The starting design is a nanobody of 116 residues, set against a bacterial SOS response associated peptidase (SRAP). Every structure and every change in binding described here is a prediction, not a measurement.

Target: MCGGIEYQGEKIYFPNPQARLPVRLRSGDVTWVTWGNRKQEANSNFPNGGWARLNSIYAGKWKPWHPRPVLIAADQFMEKDRDGQSHWIPLDSSMVIQGLLAERKNTQRVYVVTINTPPEYAWIHDRWPRLVRLKQ

Starting nanobody: QVQLQESGGGLVQAGGSLRLSCVASGRTVSDYITVWFRQAPGKERKFVAAIDRDNIEYAESVKGRFTISRDNAKNTVHLQMNSLKPEDTAVYYCHSFDLLTLDGYWGKGTQVTVSS

In silico complex, binder last:
């Protein structure tokens, strides 16, 4: 699973309890949102983890959290392989990461939307962030 | 208006094949996520297969037997179903989902019946 991003020279590692991600809203504004919900938080308002499988989204499983699609700005993202080695994957300037904003009781959390890993990277990990090309 | 029309269902013997089609209007299929669901009598709709750009996913119960594909020229998504089993008997629904708005549209469904 995607374990971190780099944004404007700063690496953000998702295991860090204070991790926030730069979320681009439909207005174009960037706001910083807490990544996911770690089990040590004991927060029953949100799903555990920090990733949303694409199939769970189109199956409607996120409806209780009033989901909103958002974009996560990143210059790179990181995946760990089975040996624990980190692989940093660059994104060109037209690419962003698909996020899902969950909301409950006036708080928000951002989840990274995941897909099956493309075949050329499947040797690293079986899940991958869903990438979005800006501009049409 | 977005409309989806499924076709290609019918009665087939176990071990046989069927090819379902989902023709879209009001929406270009390559720009959206197309999902096949199925619903057996008295049961919930269950995921079968999805195509999202070049990413394809299958339910475990159909892997190796079913193939989803897209024909952009005909604005159609297909589900090729091989090695059919009685357990595949269901109404098959096409669903078109826009991840950017979280809106979805459903077809009317097509019956697939697999006899032993």
């Amino acid at each position: 699973m995607c374990g971190g991003i780099e944004y404007q020279g700063e690496k953000i590692y998702f295991p860090n309890p204070q991790a926030r991600l730069p979320v681009r809203l439909r207005s174009g504004d960037v706001t910083w949102v807490t990544w996911g919900n770690r089990k040590q938080e004991a927060n029953s308002n949100f799903p555990n983890g920090g990733w949303a499988r694409l199939n769970s989204i189109y199956a409607g499983k996120w409806k209780p959290w009033h989901p909103r699609p958002v974009l996560i700005a990143a210059d790179q993202f990181m995946e760990k392989d089975r040996d624990g080695q980190s692989h940093w994957i660059p994104l060109d300037s037209s690419m962003v990461i698909q996020g899902l904003l969950a909301e409950r009781k006036n708080t928000q959390r951002v989840y990274v939307v995941t897909i099956n890993t493309p075949p050329e990277y499947a040797w690293i990990h079986d899940r991958w962030p869903r990438l979005v090309r800006l501009k049409q | 208006q977005v409309q989806l029309q499924e076709s290609g269902g019918g009665l087939v013997q176990a071990g046989g094949s069927l090819r379902l089609s989902c023709v879209a209007s009001g929406r270009t299929v390559s720009d959206y996520i197309t999902v096949w669901f199925r619903q057996a009598p008295g049961k919930e709709r269950k995921f079968v297969a999805a195509i999202d750009r070049d990413n394809i996913e299958y339910a475990e119960s159909v892997k190796g037997r079913f193939t989803i594909s897209r024909d952009n020229a005909k604005n159609t998504v297909h589900l090729q179903m091989n090695s059919l089993k009685p357990e595949d008997t269901a109404v098959y629904y096409c669903h078109s989902f826009d991840l950017l708005t979280l809106d979805g549209y459903w077809g009317k469904g097509t019956q697939v019946t697999v006899s032993s």

Residues are numbered sequentially along each chain, not by an antibody scheme. The binder gathers around a target helix carrying L54, I57 and Y58, with its I33, V35, F47, A50 and F97 all against Y58. In CDR3, binder L99 meets target L54, Q98 and R130, and binder L102 rests on target P67 and P69. CDR2 is more polar: its D52 and E57 form salt bridges with target R130 and R127, while its R53 and N55 hydrogen-bond to the target backbone at L131 and N116.

Each mutant edits the binder and is compared with the parent, the best design so far.

## Mutant 1: T101→W

The predicted grip of the T101→W variant on the target loosens greatly. In the parent, T101 of CDR3 only grazes target P69. The mutant cannot be placed with confidence, so a lack of room for tryptophan is only a guess.

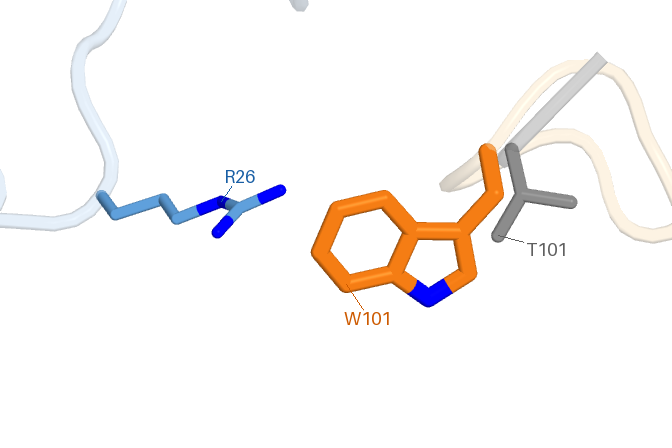
T101→W near target R26, with the old side chain gray, the new one orange and target residues blue. Here and below, any dashes link polar atoms that lie close in one sampled model; the text follows the consensus of the predictions, so the two can differ.

## Mutant 2: V35→L

Here the edit modeled is V35→L, and it appears to impair binding severely. V35 of CDR1 lies against target Y58, and leucine yields no reliable pose. The extra carbon may be too much for a snug site.

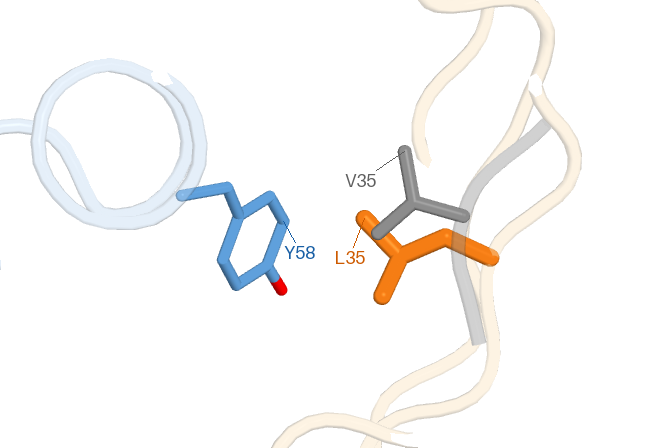
V35→L beside target Y58.

## Mutant 3: D52→S

The D52→S variant is predicted to lose affinity. Aspartate leans on target L54 and pairs with target R130, whereas short, neutral serine holds no lasting contact. Binder D54 picks up a salt bridge to R130, but apparently this does not make up the loss.

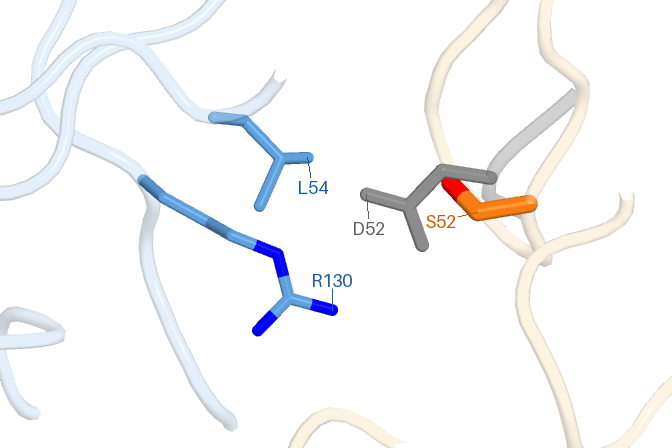
D52→S with target L54 and R130.

## Mutant 4: L102→Y

Following L102→Y, the binder is expected to bind far less tightly. Leucine offers a nonpolar surface to target P67 and P69. Tyrosine adds bulk and a hydroxyl, but without a dependable pose neither can be singled out.

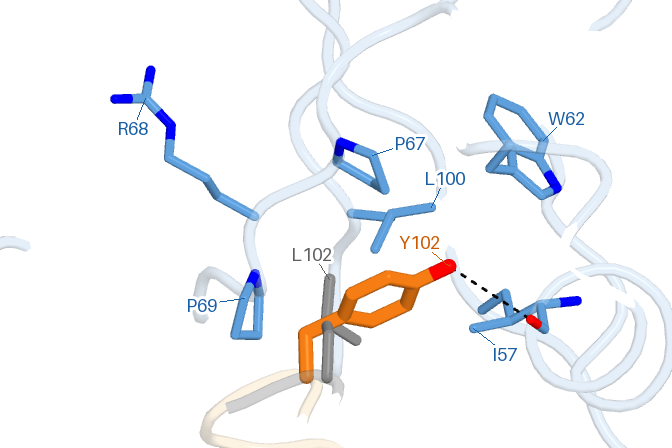
L102→Y among target I57, W62, P67, R68, P69 and L100.

## Mutant 5: H95→M

With H95→M, the predicted grip tightens. Histidine, at the base of CDR3, has no stable contact with the target; methionine just reaches target Y58. A flexible, nonpolar chain may suit the edge of that ring, though so light a touch explains little. Binder E57 loses its salt bridge to target R127. This mutant becomes the parent.

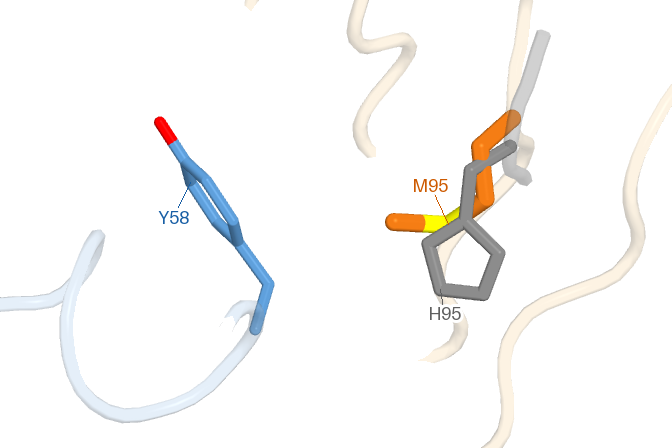
H95→M near target Y58.

## Mutant 6: L102→F

Modeled next is L102→F, which appears to weaken binding greatly. Phenylalanine keeps leucine's contacts with target P67 and P69 and adds target I57, R68 and L100. Meanwhile, binder D52 leaves target L54, and binder R53 loses its hydrogen bond to the backbone of target L131. In this parent, fitting the ring seems to come at CDR2's expense.

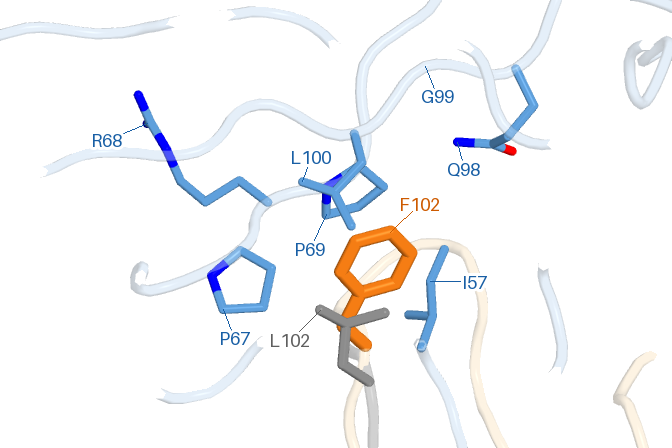
L102→F among target I57, P67, R68, P69 and L100.

## Mutant 7: I33→S

The I33→S variant is expected to gain affinity. Isoleucine in CDR1 touches target L54 and Y58; serine gives up L54 but stays against Y58 and hydrogen-bonds to it.

The surroundings adjust too. In the binder framework, F37 reaches target A59 and F47 moves from target Y58 to target N55, while binder E57 regains its salt bridge. A small polar residue plausibly lets the helix settle better. The edit is kept.

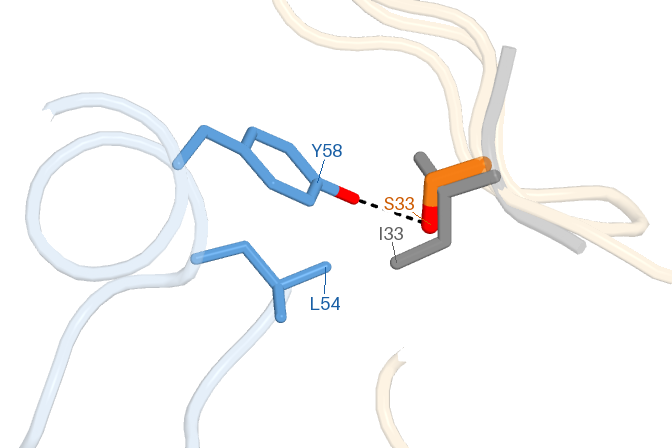
I33→S with target L54 and Y58.

## Mutant 8: L102→F

Following L102→F on the new parent, the binder is predicted to bind more tightly. Leucine by now touches target P67, R68, P69 and L100, and phenylalanine adds target I57, this time with the CDR2 contacts intact.

Only binder position 33 distinguishes this from mutant 6, so S33 appears to permit a seating that accommodates the ring. An edit's value can depend on the rest of the binder. F102 is carried forward.

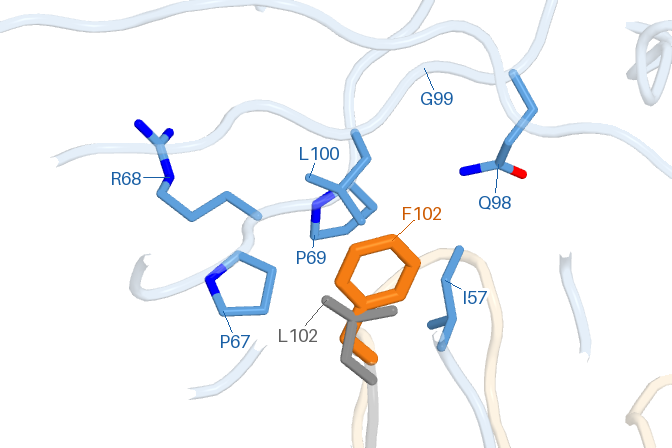
L102→F in the S33 background, with target I57, P67, R68, P69 and L100.

## Mutant 9: R53→D and F102→L

With R53→D and F102→L together, the predicted grip loosens. Binder R53 sits near the like charge of target R130 but hydrogen-bonds to the backbone of target L131. Aspartate trades this arrangement for a salt bridge with target K135. Leucine at 102 retreats to target P67 and P69. Either edit could be responsible, and the parent stands.

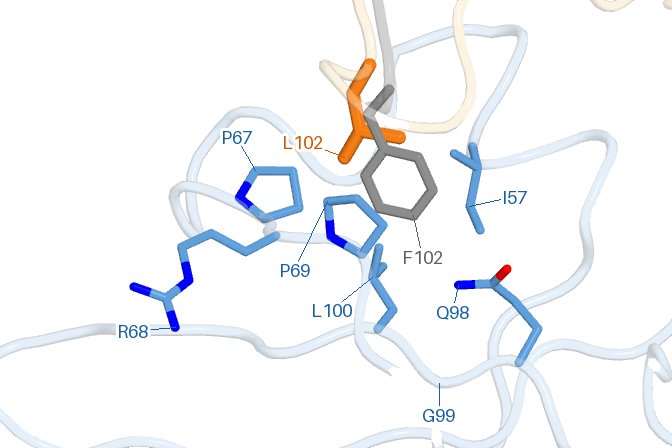
F102→L with target I57, P67, R68, P69 and L100.

## Mutant 10: E57→I and L100→S

The pair modeled here, E57→I and L100→S, appears to enhance binding. In the parent, binder E57 hydrogen-bonds to target N55 and the backbone of target N116. Isoleucine instead lies against target L54, a natural nonpolar partner. Binder L100 only brushes target P69 and Q98, and serine still brushes P69.

The gain may come from the new packing or from removing a little-used greasy side chain; the two are not separated. Both edits enter the parent.

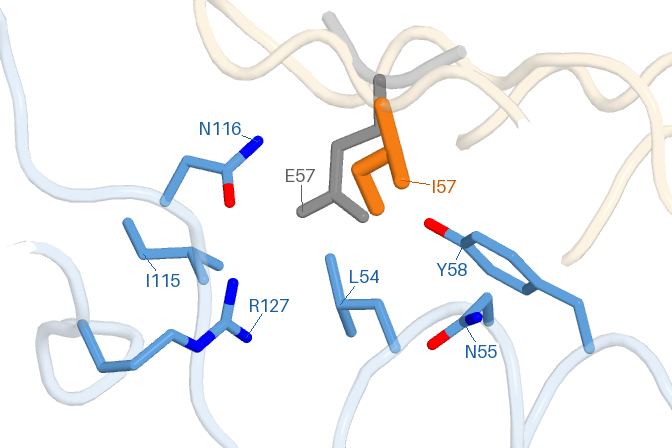
E57→I with target L54, N55, Y58, I115, N116 and R127.

## Mutant 11: F97→L and F102→L

The variant with F97→L and F102→L is predicted to lose much of its affinity. Both CDR3 rings touch target I57, and neither leucine does: L97 keeps only target Y58, and L102 only target P67 and P69. Binder N55 also loses its hydrogen bond to the backbone of target N116. The smaller side chains probably underfill this surface, though each one's share is unknown.

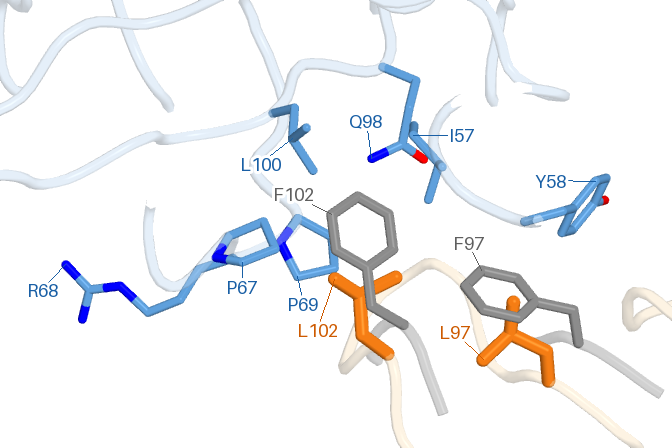
F97→L and F102→L with target I57, Y58, P67, R68, P69 and L100.

## Mutant 12: V35→W

Following V35→W, the binder is expected to bind far less tightly. Valine's contact with target Y58 gives way to a model with no trustworthy pose. Leucine behaved likewise, which suggests that this position has little spare room.

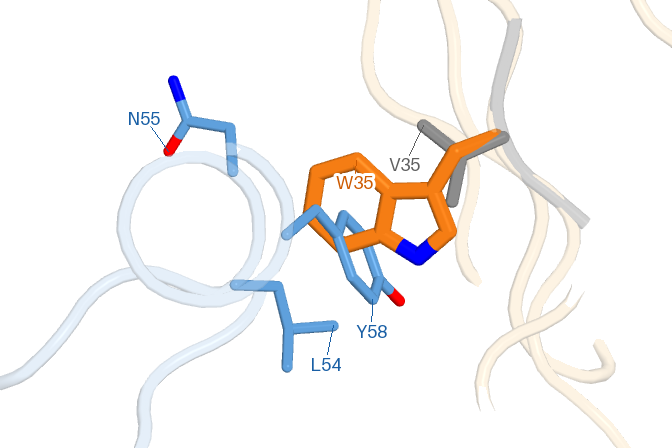
V35→W, laid onto the parent's pose, with target L54, N55 and Y58.

## Mutant 13: S33→Q and R53→E

With S33→Q and R53→E, the predicted grip loosens sharply. Glutamine still touches target Y58 but lacks serine's hydrogen bond. Glutamate loses arginine's bond to the backbone of target L131 and finds no steady partner, and binder D52 comes away from target L54. Either lost hydrogen bond could matter, and this mutant cannot tell them apart.

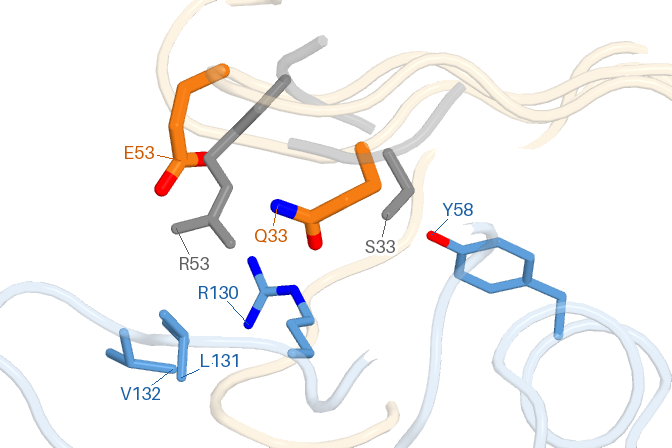
S33→Q and R53→E with target Y58, R130, L131 and V132.

## Mutant 14: F97→Y

When F97→Y is modeled, binding appears essentially unaffected. Tyrosine lies against target I57 and Y58 just as phenylalanine does. The shared ring seems to do the work, with the hydroxyl tolerated but finding no target partner. The parent keeps F97.

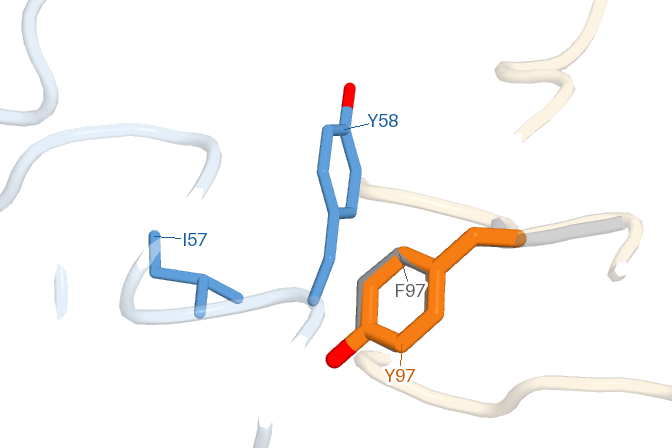
F97→Y with target I57 and Y58.

## Mutant 15: F102→W

The F102→W variant is expected to lose affinity. Tryptophan touches the same target residues as phenylalanine, namely I57, P67, R68, P69 and L100, so the contacts do not explain the drop. The larger ring may simply fit less comfortably.

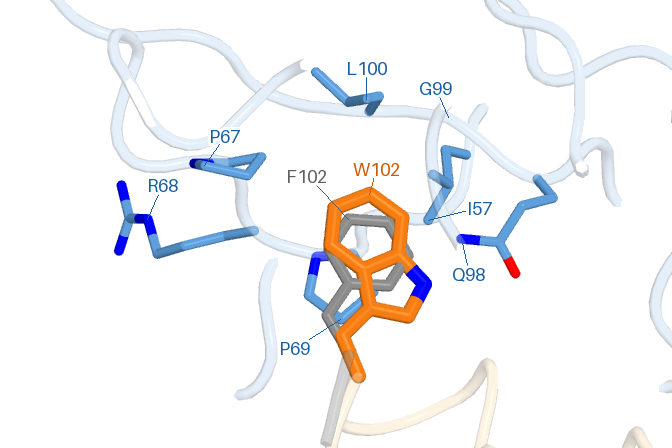
F102→W among target I57, P67, R68, P69 and L100.

## Mutant 16: L99→G and T101→A

Following L99→G and T101→A, the binder is predicted to bind much less tightly. Leucine presses on target L54 and R130, while glycine only skims the surface around target P69, Q98, R130 and V132. Alanine grazes target P69 as threonine did.

The whole pose shifts, and binder S33 and F37 lose their packing against the helix. Removing leucine is the likelier cause, since it empties space and makes the loop more flexible, but the edits are not tested apart.

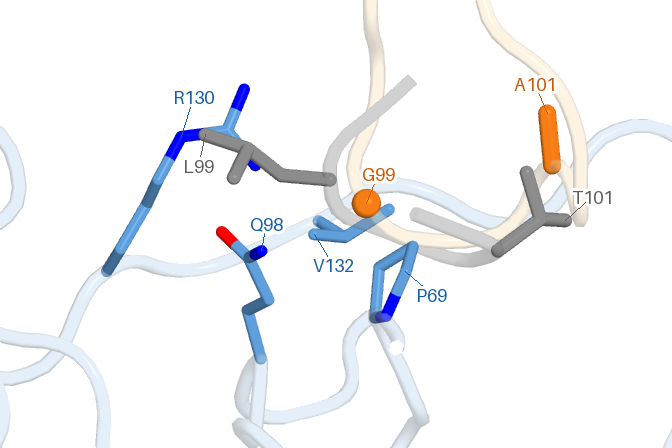
L99→G and T101→A, with the parent laid onto the new pose, near target P69, Q98, R130 and V132.

## Mutant 17: L99→Y

With L99→Y, the predicted grip loosens greatly. Tyrosine retains leucine's contacts with target L54 and R130, adds target Q98 and Y58, and even hydrogen-bonds to Y58. These contacts do not account for the loss. Together with the glycine mutant, the result suggests a site suited to leucine's size and shape.

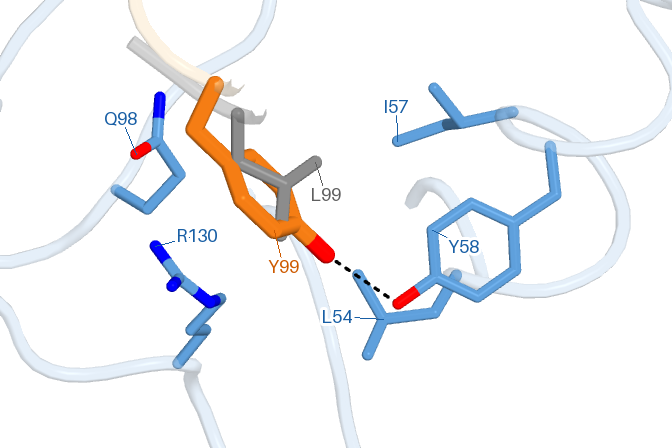
L99→Y among target L54, I57, Y58, Q98 and R130.

## Mutant 18: R53→E

Modeled alone, R53→E appears to impair binding severely. Glutamate removes the like-charge pairing with target R130 and forms a salt bridge to target K135, but it forfeits the hydrogen bond to the backbone of target L131. Binder D52 also leaves target L54, and binder N55 and I56 lose their hydrogen bonds to target N116.

Arginine thus seems to help hold CDR2 in place, which fits every mutant with an acid here. This edit could by itself account for the loss in mutant 13.

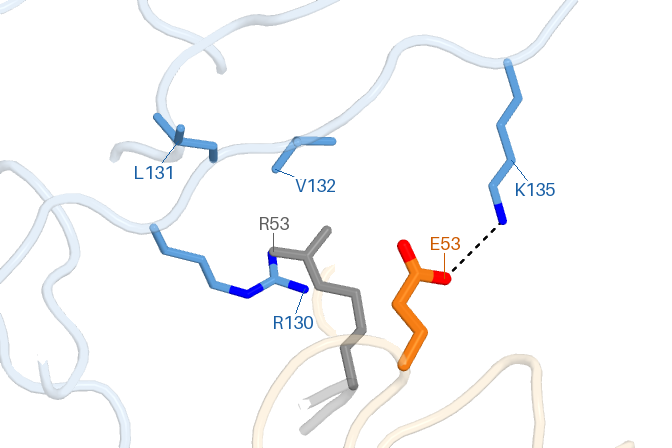
R53→E with target R130, L131, V132 and K135.

## What the target wants

The best design is mutant 10, carrying I33→S, E57→I, H95→M, L100→S and L102→F. Its interface is modeled with confidence, and it is predicted to bind far better than the starting nanobody.

Final nanobody: QVQLQESGGGLVQAGGSLRLSCVASGRTVSDYSTVWFRQAPGKERKFVAAIDRDNIIYAESVKGRFTISRDNAKNTVHLQMNSLKPEDTAVYYCMSFDLSTFDGYWGKGTQVTVSS

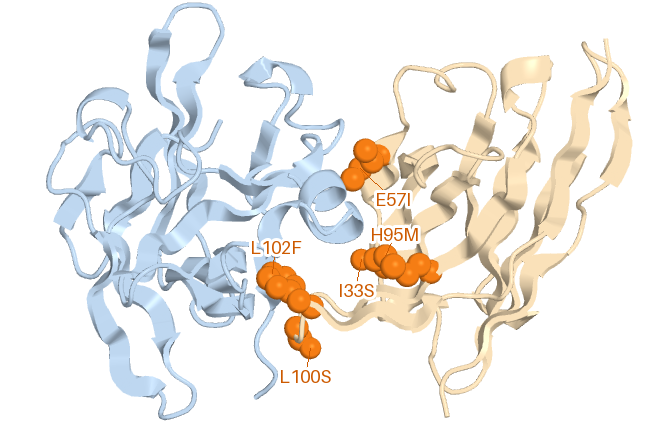
The final complex, with the target pale blue, the binder pale orange and the side chains that differ from the start as orange spheres.

Around target Y58, the predictions favor a closely fitted cradle on the binder: a small hydrogen-bonding serine at 33, a compact valine at 35, methionine at 95 and an aromatic ring, F or Y, at 97. Binder F37, F47 and A50 complete the contact with the helix, though they are never varied.

Against target L54, they favor leucine at binder 99 and isoleucine at binder 57, the latter supported only together with S100. The target patch of I57, P67, R68, P69 and L100 is best served by phenylalanine at binder 102, provided S33 is present. In CDR2, they favor D52 paired with target R130, and R53 bonded to the backbone of target L131 despite the nearby positive charge.

The predictions argue against larger residues at binder 35, tryptophan at 101 or 102, tyrosine at 99, and acids at 53. Tyrosine at 102 also fares badly, though it is tried only before S33 arrives. In these models, extra contacts or a new salt bridge are no guarantee of tighter binding, especially when the hydrogen bonds of CDR2 are lost in exchange.